A phenylalanine in a loop of arthropod riboflavin kinase offered a nanobody two handles: an aromatic ring to lean against and a backbone to hydrogen-bond with. Strands and a helix of the kinase formed much of the surrounding site. All structures and effects described here were predicted by a structural model, and remain plausible but untested.

The target: MPNRMFSSVLPYFCSGPVCRGFGRGSKDLGCPTANFDYRVIEALPSELDCGIYYGFASVEGFEGVHKAVLSIGWNPYYKNDKKSVETHILHDFGTDFYGRAMKLVMLGHIRPERDFPSLEALIEEIQNDIRVAGEKLDLGEFQSFRTHPFFTEDGKGNS

The starting nanobody: EVQLVESGGGLVQPGRSLTLSCAASGFSPGLNADGWYRQAPGKQRELVAAIVFVLKAYADSVKGRFTISRDNAKNSIYLQMNSLRPEDTALYYCARLDVADENKPPVWGQGTQVTVSS

Numbering runs sequentially along each chain, with no antibody scheme. Initially, the binder's CDR2 loop lay between that phenylalanine, F116, the helix residues L122 and I126, and the strand residues E86 and H88, with CDR1, CDR3 and the framework adding contacts nearby. Each design was built on the best so far, the incumbent, and compared with it.

## Design 1: G26T and S28R

G26T with S28R was expected to make little difference. Neither CDR1 position held a steady contact with the target before or after, and the starting design remained the incumbent.

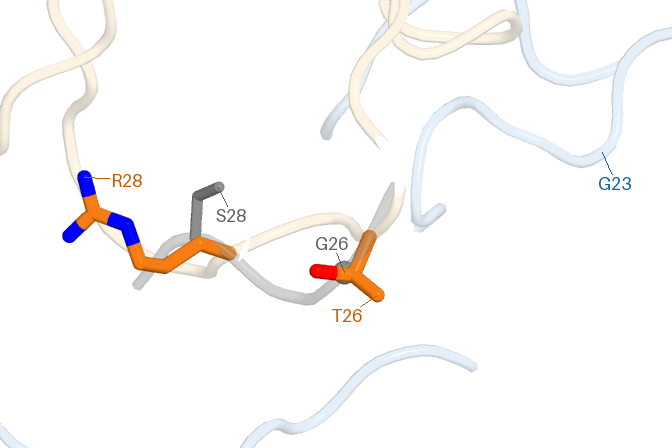
G26T and S28R near target G23, with old side chains in gray, new ones in orange and the target's residues in blue. Throughout, dashed lines are the polar contacts of just the one model drawn; the text follows the consensus of the predictions, so the two can differ.

## Design 2: P29F and V54S

Pairing P29F with V54S left the prediction about level, so neither was kept. Binder position 29 traded a glancing contact with target G30 for one with D92. In CDR2, valine had rested against target G73, whereas the smaller serine only brushed S71, G73, E86 and E113.

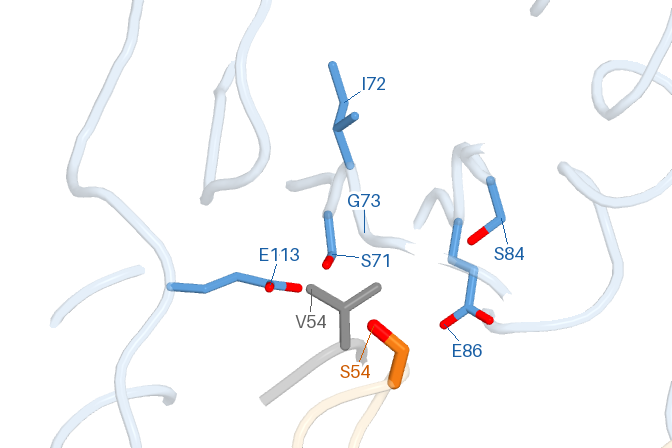
V54S among target S71, G73, E86 and E113.

## Design 3: V54S and A57T

V54S combined with A57T was expected to help, and this design became the incumbent. Serine again made only light contacts. Threonine preserved alanine's packing against target F116 and S118, reached L119, and hydrogen-bonded to the F116 backbone. Its hydroxyl and methyl groups plausibly suited this mix of backbone and greasy side chains, though neither mutation was tested alone.

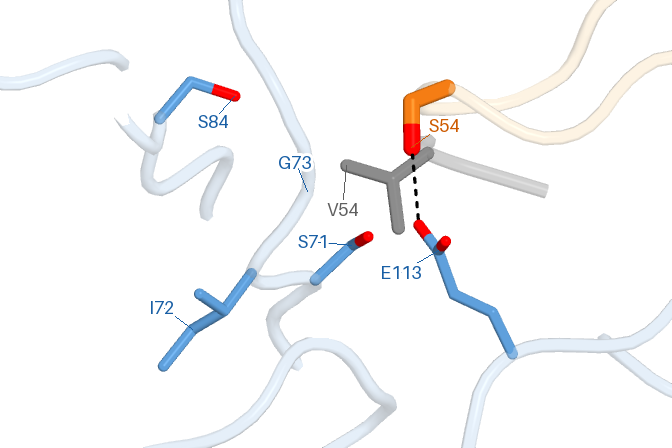
V54S beside target S71, G73, S84 and E113.

## Design 4: E102K

The charge reversal E102K was expected neither to help nor to hurt, and was dropped. The CDR3 glutamate had hydrogen-bonded to target Q127, which lysine merely grazed. Meanwhile, binder S54 gained a backbone hydrogen bond to target E86, perhaps offsetting the loss.

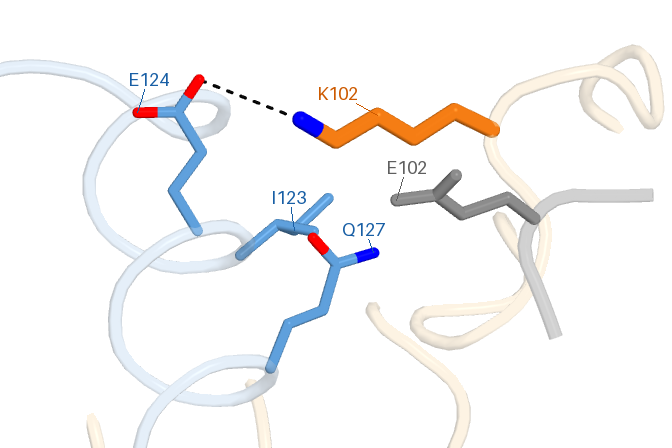
E102K near target I123, E124 and Q127.

## Design 5: S54Y

No real change was predicted for S54Y, so serine stayed. Tyrosine replaced its faint contacts with packing against target S71, G73, S84 and E86. There was apparently room for a ring, but little reward for filling it.

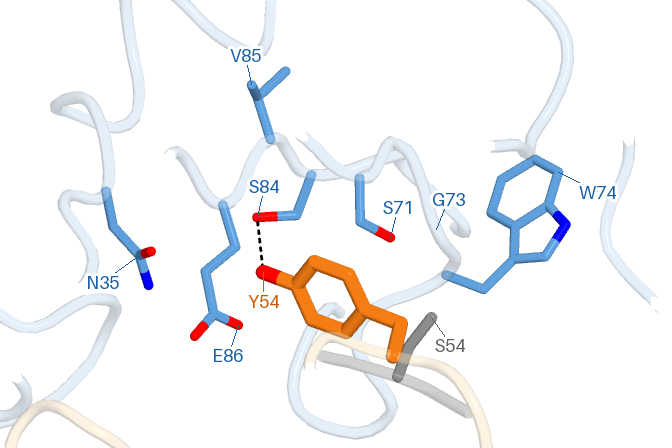
S54Y against target S71, G73, S84 and E86.

## Design 6: L31H, V52Y and T57L

Together, L31H, V52Y and T57L were expected to hurt badly. In the incumbent, L31 touched target H88, V52 sat against L122 and I126, and T57 bonded to the F116 backbone. The variant could not be placed reliably, leaving its contacts unknown. Tyrosine may have crowded the helix, and leucine lacks threonine's hydroxyl, but the effects could not be separated.

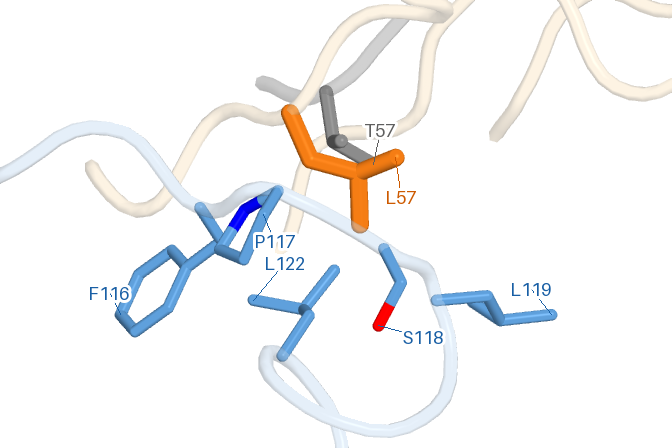
T57L with target F116, S118, L119 and L122.

## Design 7: F53S, S54A and Y58F

A large predicted loss followed F53S, S54A and Y58F, with no dependable bound arrangement. Binder F53 had nestled among target V69, S71, E86, H88 and I126, while S54 touched lightly and Y58 made no lasting contact. Losing the F53 ring was therefore the likeliest cause, although it was not isolated.

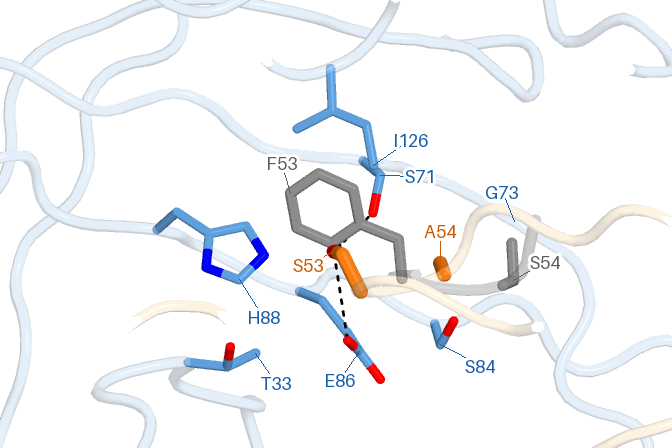
F53S and S54A near target S71, E86, H88 and I126.

## Design 8: F27H, L31Q and F53R

F27H, L31Q and F53R were expected to hurt severely, and the binder's position became uncertain. All three put polar groups where hydrophobic ones had met the target: F27 at T95, L31 at H88, and F53 between the strands and helix. Burying arginine's charge there would probably be costly.

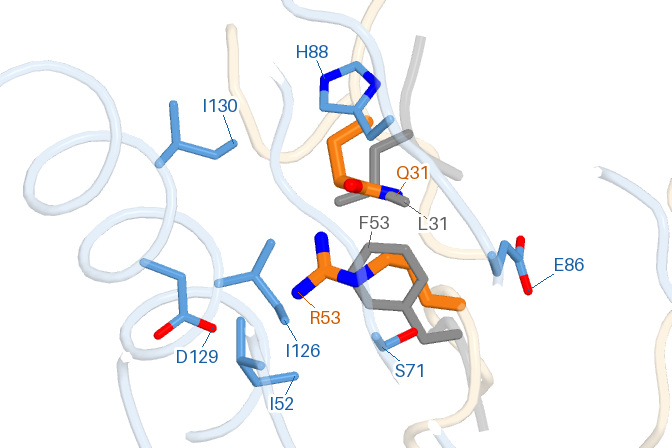
F53R and L31Q with target I52, E86, H88 and I126.

## Design 9: N32V, F53N and T57Q

The combination of N32V, F53N and T57Q also fell far below the incumbent, yielding no trustworthy complex. Binder N32 had made no steady contact, so suspicion fell on the lost F53 ring and on replacing T57, which had fitted against the target's F116 loop.

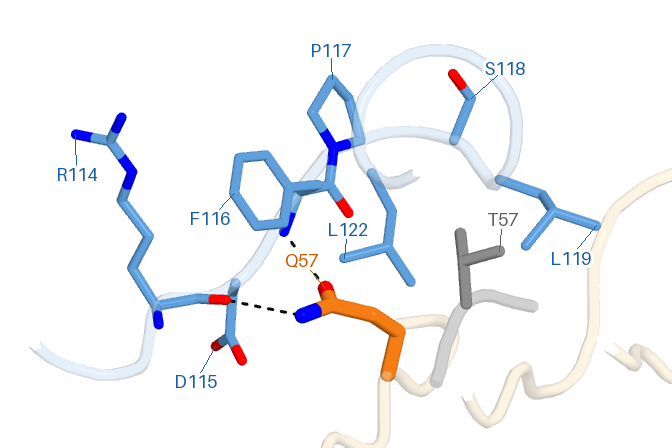
T57Q beside target F116, P117, S118 and L119.

## Design 10: F53S, L55Q and T57H

F53S, L55Q and T57H were expected to hurt, and the incumbent stood. Serine hydrogen-bonded to target S71 but gave up phenylalanine's broad packing. Where L55 had touched target E113, L122 and I126, glutamine retained L122 and bonded to R111. Histidine maintained the bond to the F116 backbone. The new polar contacts seemingly could not repay the lost hydrophobic ones.

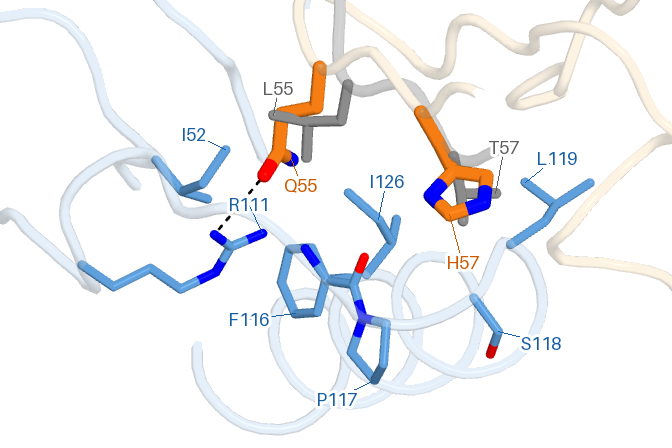
L55Q and T57H among target R111, F116, S118 and L119.

## Design 11: G30D and T57A

G30D with T57A came out about even and was not adopted. Aspartate, like glycine, only skimmed target P32 and H88. Alanine lost the F116 backbone bond and the L119 contact, while binder L55 gained packing against F116. This cautioned against crediting threonine alone for design 3.

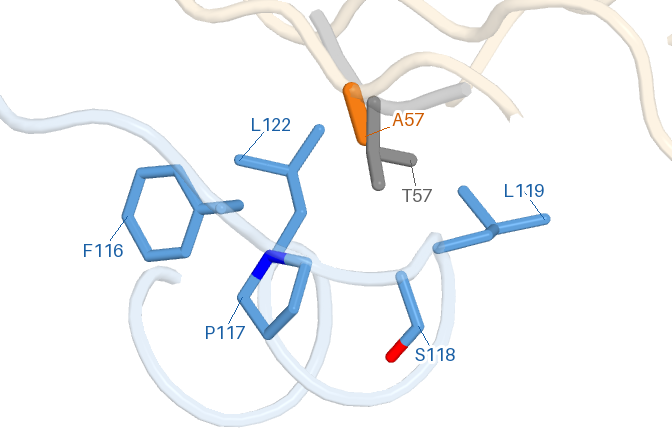
T57A near target F116, S118 and L119.

## Design 12: L55D

L55D was expected to help, and it was carried forward. Leucine had lain against target E113, L122 and I126. Aspartate formed a salt bridge with R111, hydrogen-bonded to the R114 backbone, and touched F116 and L122. Its binder neighbours gained contacts too: F53 with target L70, S54 with E113, and K56 backbone to backbone with R114. These gains apparently outweighed the nearby negative charge of target D129 and a lost contact between binder A50 and target L119.

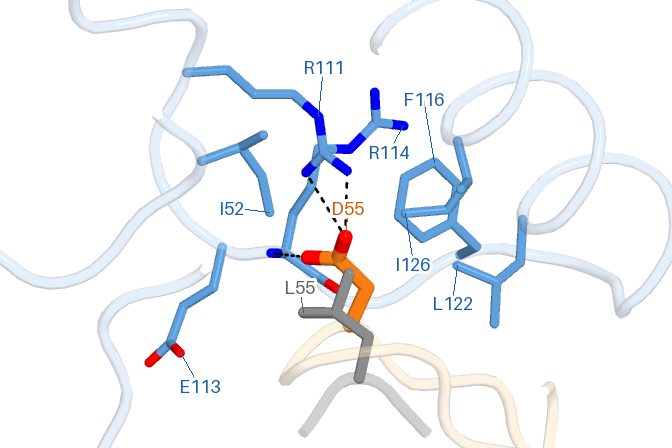
L55D amid target R111, R114, F116 and L122.

## Design 13: F27T, I51V and V52F

F27T, I51V and V52F were expected to hurt greatly. Binder position 27 lost target T95 and D96, while position 51 stayed out of contact. Valine at 52 had touched both L122 and I126 of the helix, but phenylalanine met only I126. The binder shifted, separating its F53 from target I126 and its N72 from N35. As in design 6, a ring at 52 may have been too bulky.

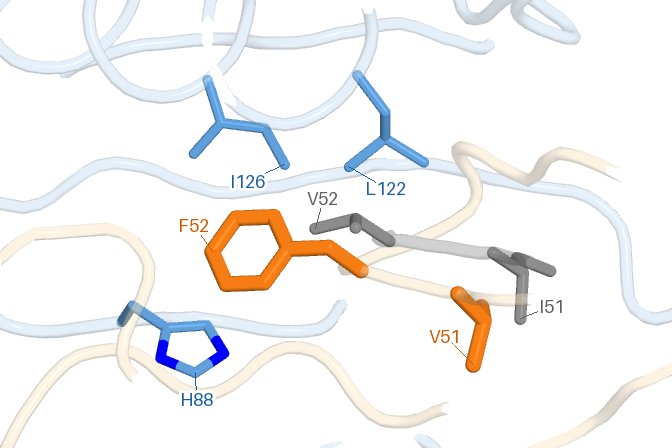
V52F and I51V with target H88, L122 and I126.

## Design 14: D55Y and T57S

Introducing D55Y and T57S was expected to hurt, so both were discarded. Tyrosine spread across target I52, E113, F116, L122 and I126 but forfeited the R111 salt bridge and R114 bond. Serine bonded to the target backbone at L119 instead of F116 and S118, and binder F53 lost target V69 and L70. Bulk at 55 seemed a poor substitute for charge pairing, though serine may have shared the blame.

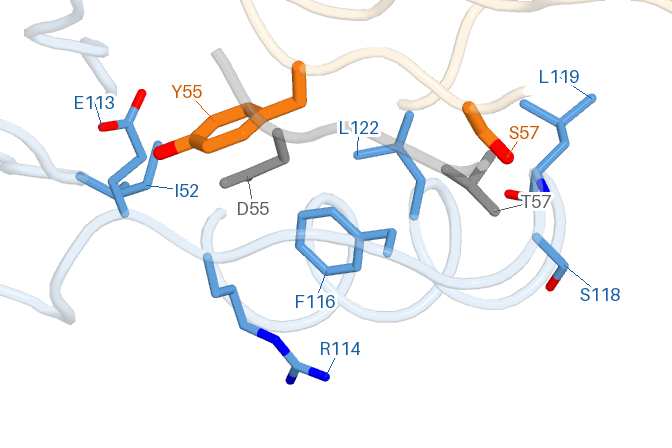
D55Y and T57S among target E113, F116, S118 and L119.

## Design 15: A100E, E102T and N103D

The CDR3 mutations A100E, E102T and N103D were expected to help, and all were kept. None of these positions had steadily touched the target in the incumbent. Now E100 hydrogen-bonded to target H88 and lay against H88 and I130, T102 grazed I123 and Q127, and D103 stayed clear. Glutamate's longer reach offered the simplest explanation, although the three changed together.

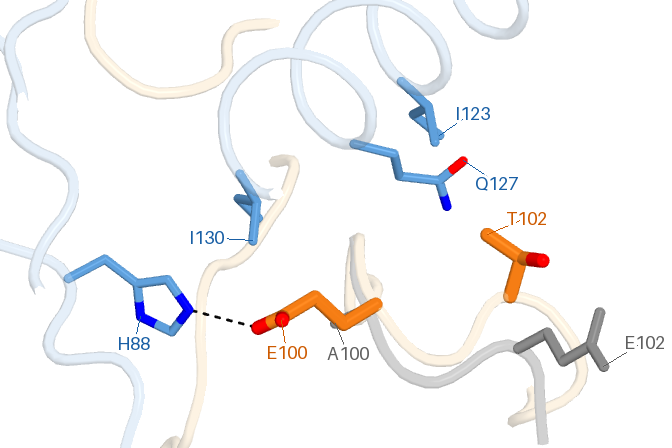
A100E and E102T near target H88, I123, Q127 and I130.

## What the target wants

Design 15 was the best overall, predicted to be far better than the start, with a confidently modelled interface. It carried V54S, L55D, A57T, A100E, E102T and N103D.

Its sequence: EVQLVESGGGLVQPGRSLTLSCAASGFSPGLNADGWYRQAPGKQRELVAAIVFSDKTYADSVKGRFTISRDNAKNSIYLQMNSLRPEDTALYYCARLDVEDTDKPPVWGQGTQVTVSS

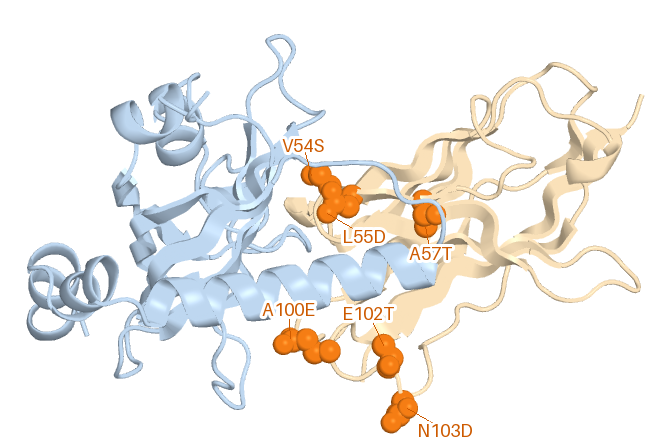
The final complex, with the target pale blue, the binder pale orange and side chains that differ from the start as orange spheres.

The predictions favored an interface centred on the binder's CDR2: a compact hydrophobic residue at 52 against target L122 and I126, phenylalanine at 53 across the strands, and aspartate at 55 facing R111. The backbone at 56 paired with the target's F116 loop, where threonine at 57 fitted without appearing essential. Position 54 tolerated both small and large side chains.

Around that core, the favored design retained hydrophobic F27 and L31, kept framework R70 and N72 paired with target E86, and reached target H88 with glutamate at 100. The changes to avoid, each seen only alongside other mutations, were polar replacements for F53, aromatic rings at 52, and trading the salt bridge at 55 for bulk.